# Antibody mutations at the surface of an Acetobacter sigma factor

The target was a sigma factor from Acetobacter okinawensis, possibly a single domain of it: MTSWSTLLTTLFRSEQRKVEALARRKCTDPEQAADVMQDAFMGLSRLAEPDAVNNPGRLLFTTALAFCPR

The starting binder was an antibody Fv: VH: EVQLVESGGGLVQPGGSLRLSCAASGLTVSDHSMRWVRQAPGKGLEWVSLIYSSGSTYYADSVKGRFIISRHNSKNILYLQMNSLRAEDTAVYFCARVLVDDDSDVWGQGTAVTVSA VL: DIQLTQSPSFLSASVGDRVTITCRASQGIVIILAWYQQKPGRAPKLLIYAASNLQSGVPSRFSGSGSGTVFTLTISSLQPEDFATYYCQQSMEFPLTFGQGTKLEIK

Folding the sequences together gives this model.
Amino acid sequence: MTSWSTLLTTLFRSEQRKVEALARRKCTDPEQAADVMQDAFMGLSRLAEPDAVNNPGRLLFTTALAFCPR
Amino acid sequence: EVQLVESGGGLVQPGGSLRLSCAASGLTVSDHSMRWVRQAPGKGLEWVSLIYSSGSTYYADSVKGRFIISRHNSKNILYLQMNSLRAEDTAVYFCARVLVDDDSDVWGQGTAVTVSA
Amino acid sequence: DIQLTQSPSFLSASVGDRVTITCRASQGIVIILAWYQQKPGRAPKLLIYAASNLQSGVPSRFSGSGSGTVFTLTISSLQPEDFATYYCQQSMEFPLTFGQGTKLEIK
Repeated sequence: MTSWSTLLTTLFRSEQRKVEALARRKCTDPEQAADVMQDAFMGLSRLAEPDAVNNPGRLLFTTALAFCPR
Repeated sequence: EVQLVESGGGLVQPGGSLRLSCAASGLTVSDHSMRWVRQAPGKGLEWVSLIYSSGSTYYADSVKGRFIISRHNSKNILYLQMNSLRAEDTAVYFCARVLVDDDSDVWGQGTAVTVSA
Repeated sequence: DIQLTQSPSFLSASVGDRVTITCRASQGIVIILAWYQQKPGRAPKLLIYAASNLQSGVPSRFSGSGSGTVFTLTISSLQPEDFATYYCQQSMEFPLTFGQGTKLEIK
């Protein structure tokens, strides 16, 4: 359990509804919105260089959108 | 103005030691992770070592146990102590500060290390 | 370890051509992929960070795309100054790794 994982968990809780609402509008399958956010969270939690991240919230958001099929 | 300047490269015999320095200006070496990356003549880029702002260190397997990354925070200098040098350590060594999610990226121009009998 | 494999390793193209270089990761790296340009005797220069974001000061003819395991760097209209070697690099897992490089020759 790293400080990075804690930060991502906090961001996930606080941004979840906003990102899911946007993902429902952008994904071809609205039910994928929660999965997309979870996949972004799970993917970024493995990041080797969290110390090189300037804006964690934006990175999480951008990553979620990159996973969303259009 | 942000700058990294490497120094300390040179010719050394196998088994020898050398300490590289990376002097920083316009950025603080302890604010983010710092890296050493090397490039052998005519070859690609190879990551060597990294130090977190916390002081935690990581190494490529090829140098683990022989190289030590460190820094002097008040002098704003990053170091790479290279021990038990081998011919395959011959390369230009770069220090860098890289952000993975932002457009800020700083590399030095490199310092050449040659390990030859 | 995550291996990055670039294709092609060598590319010859004419000024004005559209050029695409592919980087394939052996494991998923989300979008934590950077593209670098390096000219002989010089330090690498960042072009693209986080798979698709253009570094400030880099010409808009450069673009990046991809997520997961397959990423592309595209130069939409090749210029003489684009002669260089291009590397992809991942920061998702230690050891940090680079692709083997793509040498772009302008003809």

The site comprised target loop L47–N55 and flanking helical residues, including L44, R46, L59, T63 and F67. The heavy chain mainly met the polar loop, while the light chain covered the more hydrophobic helical surface. Residues were numbered sequentially along each chain. All structures and binding effects came from computation, not experiment. Each trial was compared with the baseline, the best design up to that point.

## 1. Heavy-chain D31E/L99E and light-chain I31L

With these mutations, predicted binding was greatly reduced, and the complex could not be modelled reliably. Heavy-chain D31 had only grazed target D51, but heavy-chain L99 had rested against target A52, and light-chain I31 against target T62 and T63. Placing a charge against alanine may have been costly, although the three effects could not be separated.

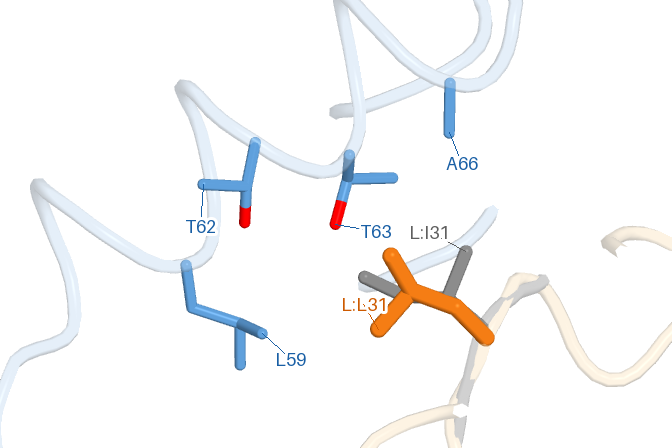
Light-chain I31L is shown near target L59, T62, T63 and A66, with the old side chain gray, the new one orange and the target blue. Each close-up shows one of several predicted models, with close polar atoms joined by dashes; the discussion ignores those that don't recur across predictions.

## 2. Heavy-chain D101L/D102L and light-chain F94W

The calculation strongly disfavored this combination and found no dependable binding arrangement. Heavy-chain D101 had hydrogen-bonded to the backbone of target N54 and N55, and D102 to target N54. Leucine side chains cannot form such bonds, which plausibly contributed. Light-chain F94, enlarged here, had lain against target A48.

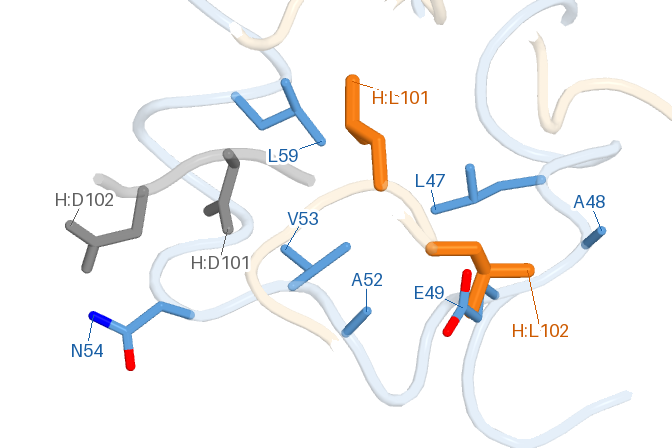
Heavy-chain D101L/D102L is overlaid on the earlier design's pose near target A52, V53, N54 and L59.

## 3. Heavy-chain S54D/L99I

Predicted binding was improved, and this pair entered the baseline. Heavy-chain I99 kept leucine's contact with target A52 and also reached target N54, while heavy-chain H32 exchanged its hydrogen bond to the target D51 backbone for one to N54. Heavy-chain position 54 made no lasting contact in either form, so isoleucine's branching, perhaps a better fit to the loop, was the likelier cause.

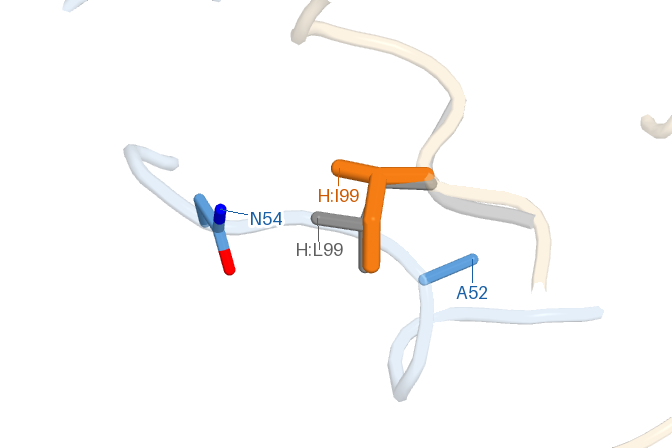
Heavy-chain L99I is shown beside target A52 and N54.

## 4. Heavy-chain Y52F/S104N and light-chain F94W

These mutations gave a lower predicted affinity. Heavy-chain F52 still touched target E49 but, lacking the hydroxyl, lost the hydrogen bond to the target A48 backbone. Heavy-chain N104 gave up serine's marginal contact with target N54, and light-chain W94 stayed against A48. Which change mattered was unresolved.

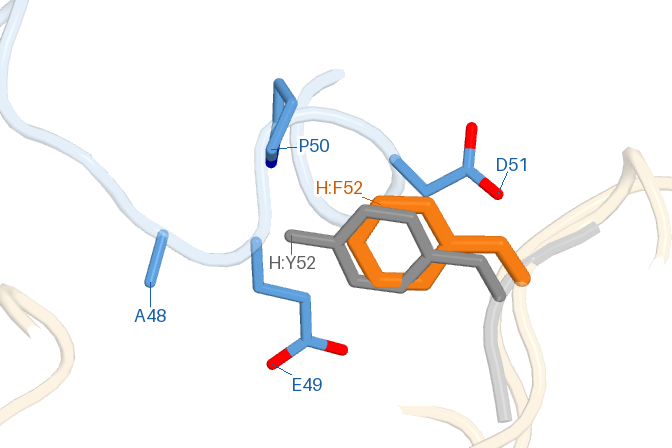
Heavy-chain Y52F is shown near target A48, E49, P50 and D51.

## 5. Heavy-chain S33K/Y52G and light-chain F94M

This set was disfavored by the calculation. Heavy-chain K33 formed a salt bridge with target D51 but lost serine's hydrogen bond to target E49. Heavy-chain G52 abandoned tyrosine's contacts with target A48 and E49, and light-chain M94 shifted from A48 to E49. Heavy-chain H32 and L50 also lost their contacts with target N54 and E49, respectively. The new charge pair apparently did not repay the wider disruption.

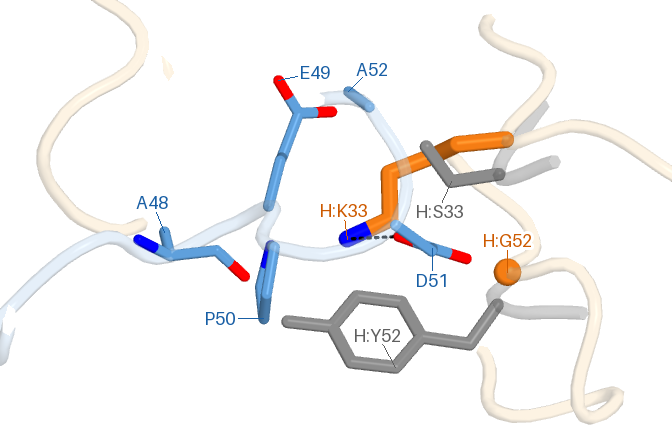
Heavy-chain S33K/Y52G is shown along target A48–A52.

## 6. Heavy-chain L50I and light-chain L96R

Predicted affinity was far lower, and the binder's placement became uncertain. Heavy-chain L50 had pressed against target E49, which light-chain L96 only brushed. Arginine might seem suited to a nearby glutamate, but E49 already paired with heavy-chain R35, and a second long, positive side chain may have crowded it.

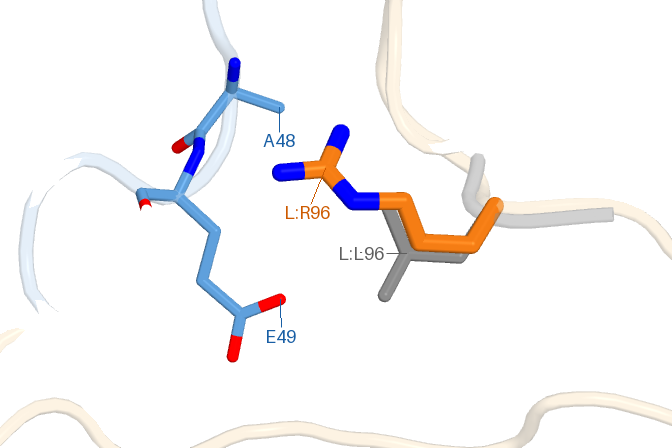
Light-chain L96R is overlaid on the earlier design's pose near target A48 and E49.

## 7. Heavy-chain R35L/D101I

Together these mutations sharply reduced predicted binding, leaving no trustworthy model of the complex. Heavy-chain R35 had formed the salt bridge to target E49, and D101 had hydrogen-bonded to the target N54 and N55 backbone. Hydrophobic replacements probably left these polar target groups without partners.

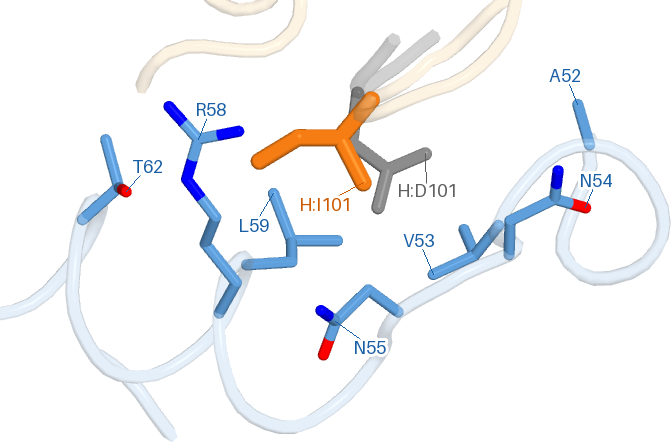
Heavy-chain D101I is shown near target V53, N54, N55, R58 and L59.

## 8. Heavy-chain S33G/I99T/D101E

The calculation strongly disfavored this trio and could not settle on a docking arrangement. Glycine removed the hydroxyl that had bonded to target E49, and threonine reduced the nonpolar surface available to target A52. Glutamate preserved the charge at heavy-chain 101, but its extra length may have misaligned the bonds to the target backbone.

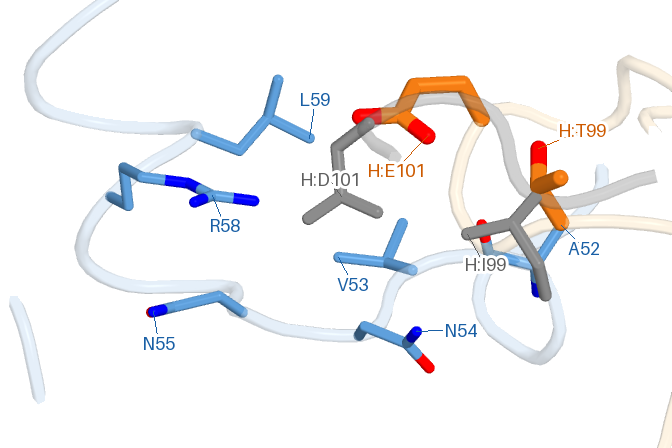
Heavy-chain I99T/D101E is overlaid on the earlier design's pose near target A52–N55, R58 and L59.

## 9. Light-chain S91G/M92G/L96R

Predicted binding was much reduced, with no credible bound geometry. Light-chain M92 had covered target L44, R46 and L47 and formed a backbone hydrogen bond with target A48, whereas S91 and L96 had only skimmed the target loop. Adjacent glycines may have loosened CDR-L3 besides removing the methionine's surface, though L96R, shared with trial 6, could also have been responsible.

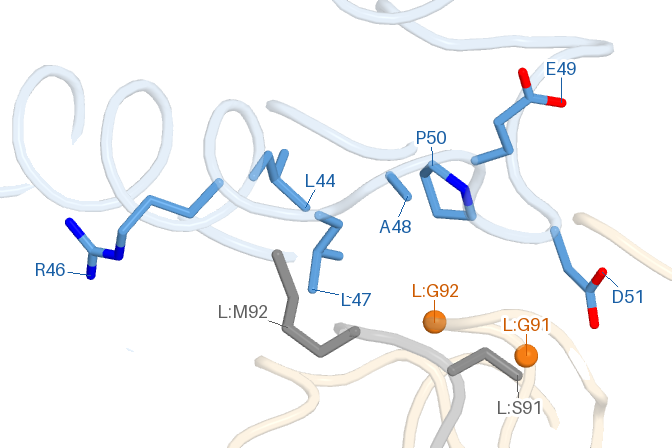
Light-chain S91G/M92G is shown near target L44 and R46–E49.

## 10. Heavy-chain H32W/S104L and light-chain L96G

This variant had a much lower predicted affinity and could not be positioned reliably. Heavy-chain H32 had hydrogen-bonded to target N54, and heavy-chain S104 had lightly touched it. Larger, more hydrophobic residues may have fitted poorly around that amide, while light-chain G96 may have left a cavity near target E49.

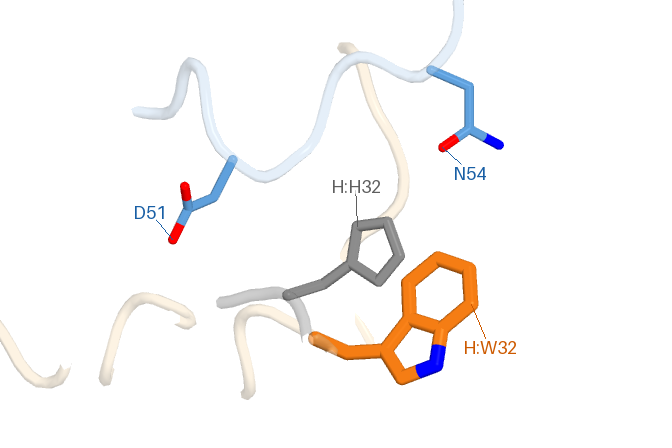
Heavy-chain H32W is overlaid on the earlier design's pose near target D51 and N54.

## 11. Light-chain I32F/L96F

The two phenylalanines were heavily disfavored by the calculation, which yielded no convincing complex. Light-chain I32 had nestled among target L44, L47 and L59. An aromatic ring matched this hydrophobic chemistry but may have exceeded the available space, as might the ring replacing L96 near target E49.

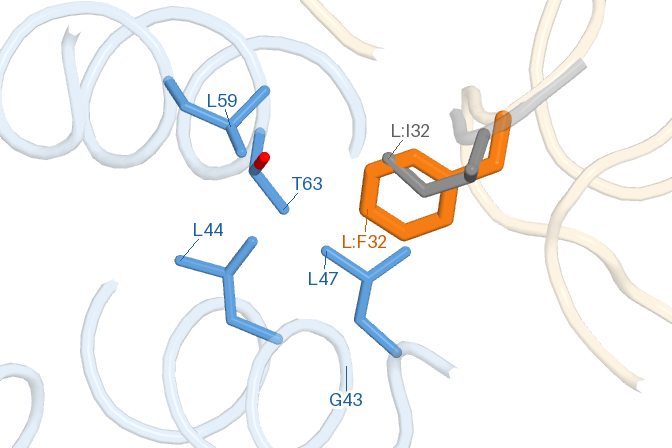
Light-chain I32F is shown near target G43, L44, L47, L59 and T63.

## 12. Heavy-chain Y52A and light-chain Q55N

Predicted affinity was higher, and both mutations were carried forward. Heavy-chain A52 lost tyrosine's hydrogen bond to target A48 and its contact with target E49, and merely grazed target D51. Light-chain position 55 had no persistent contact before or after. The contacts did not explain the gain, but they suggested that the lost tyrosine bond alone did not account for trials 4 and 5.

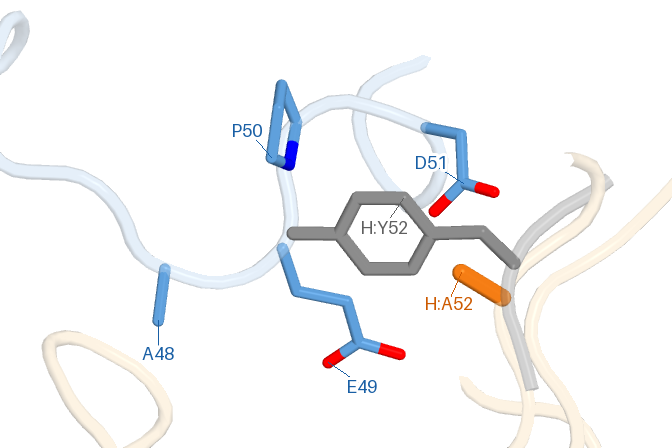
Heavy-chain Y52A is shown near target A48, E49, P50 and D51.

## 13. Heavy-chain S53K/R97K/D105S

The calculation favored these mutations, which joined the baseline. Heavy-chain K53 kept the backbone hydrogen bond to target D51 and lay against that residue in place of serine's side-chain bond. A positive charge may have suited the aspartate, although no salt bridge appeared. Heavy-chain D102 regained close packing with target N54. Positions 97 and 105 never held the target steadily, but indirect contributions remained possible.

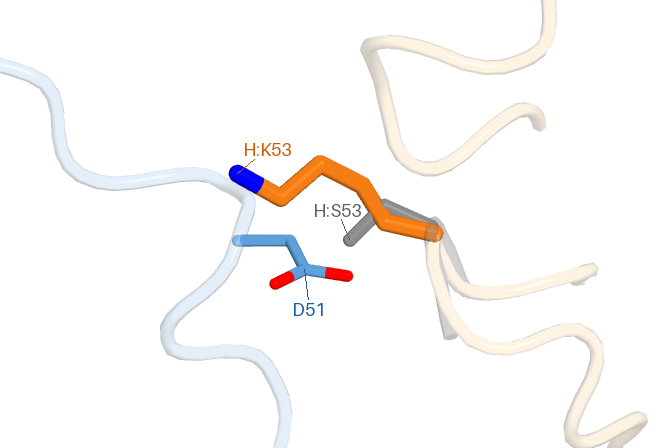
Heavy-chain S53K is shown beside target D51.

## 14. Heavy-chain I99L/S104T

Predicted binding was reduced by this pair. Heavy-chain L99 still met target A52 but no longer reached target N54, and T104 lost serine's faint contact with N54. This mirrored trial 3 and supported a preference for isoleucine, although neither trial changed position 99 alone.

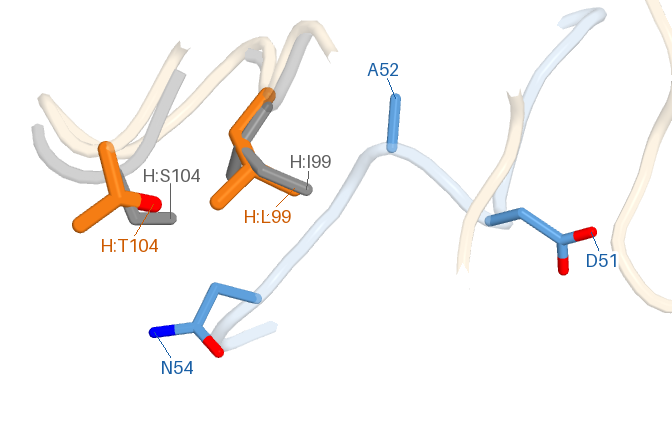
Heavy-chain I99L/S104T is shown near target D51, A52 and N54.

## 15. Heavy-chain S33N and light-chain M92S

Here predicted affinity was lower. Light-chain S92 retained the backbone bond to target A48 but lost methionine's packing against target R46 and L47. Heavy-chain N33 still bonded to target E49 but leaned against target D51 instead. Heavy-chain K53 lost its backbone bond to D51, and heavy-chain D54 came near that like-charged residue. Both lost packing and repulsion may have contributed.

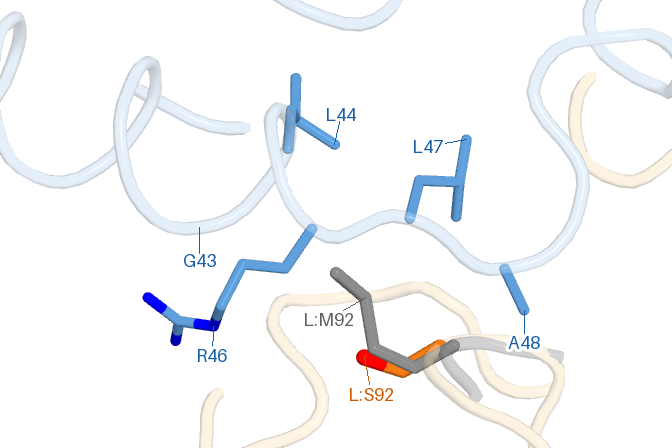
Light-chain M92S is shown near target L44, R46, L47 and A48.

## 16. Heavy-chain R35G/V100S

These mutations greatly reduced predicted binding. Heavy-chain S100 kept valine's backbone bond and packing with target A52, whereas G35 lost the salt bridge to target E49. Heavy-chain I99 also lost contact with target N54, and light-chain S67 its bond to the target A66 backbone. The missing salt bridge was the most plausible cause, consistent with trial 7.

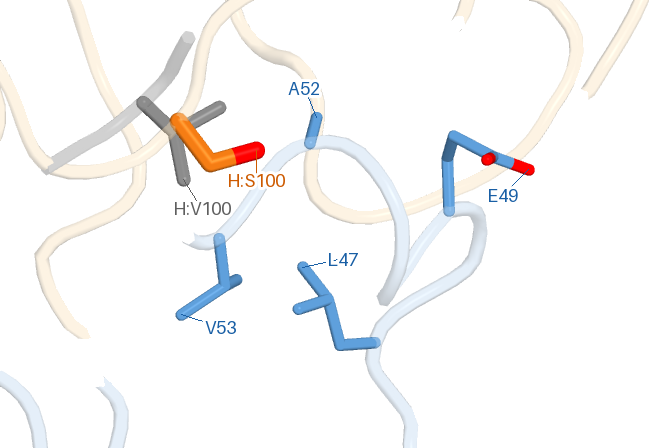
Heavy-chain V100S is shown near target L47, E49, A52 and V53.

## The final design and the target's preferences

The best design came from trial 13 and carried heavy-chain Y52A/S53K/S54D/R97K/L99I/D105S and light-chain Q55N: VH: EVQLVESGGGLVQPGGSLRLSCAASGLTVSDHSMRWVRQAPGKGLEWVSLIAKDGSTYYADSVKGRFIISRHNSKNILYLQMNSLRAEDTAVYFCAKVIVDDDSSVWGQGTAVTVSA VL: DIQLTQSPSFLSASVGDRVTITCRASQGIVIILAWYQQKPGRAPKLLIYAASNLNSGVPSRFSGSGSGTVFTLTISSLQPEDFATYYCQQSMEFPLTFGQGTKLEIK

Its predicted binding was much improved over the start, with moderate confidence in the modelled interface.

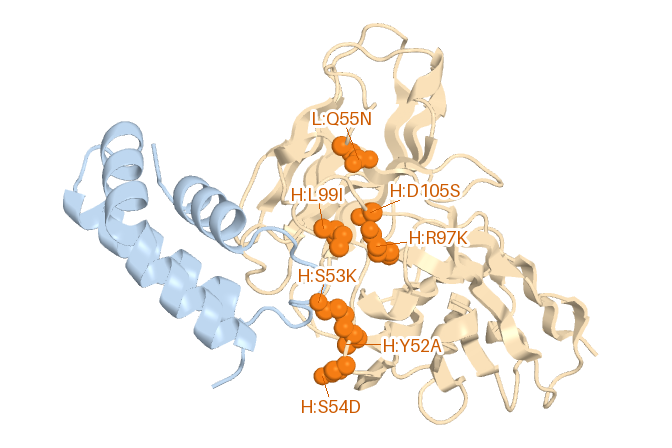
The final complex is shown with the target pale blue, the binder pale orange and the mutated side chains as orange spheres.

Because mutations always came in groups, preferences at single positions remained inferences. Along the target loop, the predictions favored heavy-chain R35 and S33 as charged and small polar partners for E49, and the short carboxylates of heavy-chain D101 and D102 for N54 and N55. They also favored branched heavy-chain I99 against target A52 and N54, and accommodated heavy-chain A52 and K53 near target D51.

On the helical side, the favored designs kept aliphatic light-chain V30, I31 and I32 against the surface around target L44, L59, T63 and F67, with light-chain M92 covering target R46 and L47 and light-chain E93 pairing with R46. The predictions disfavored combinations that removed heavy-chain R35, lengthened heavy-chain D101 or made it hydrophobic, shortened light-chain M92, enlarged residue 32 of either chain, or replaced light-chain L96 despite its slight contact with the target.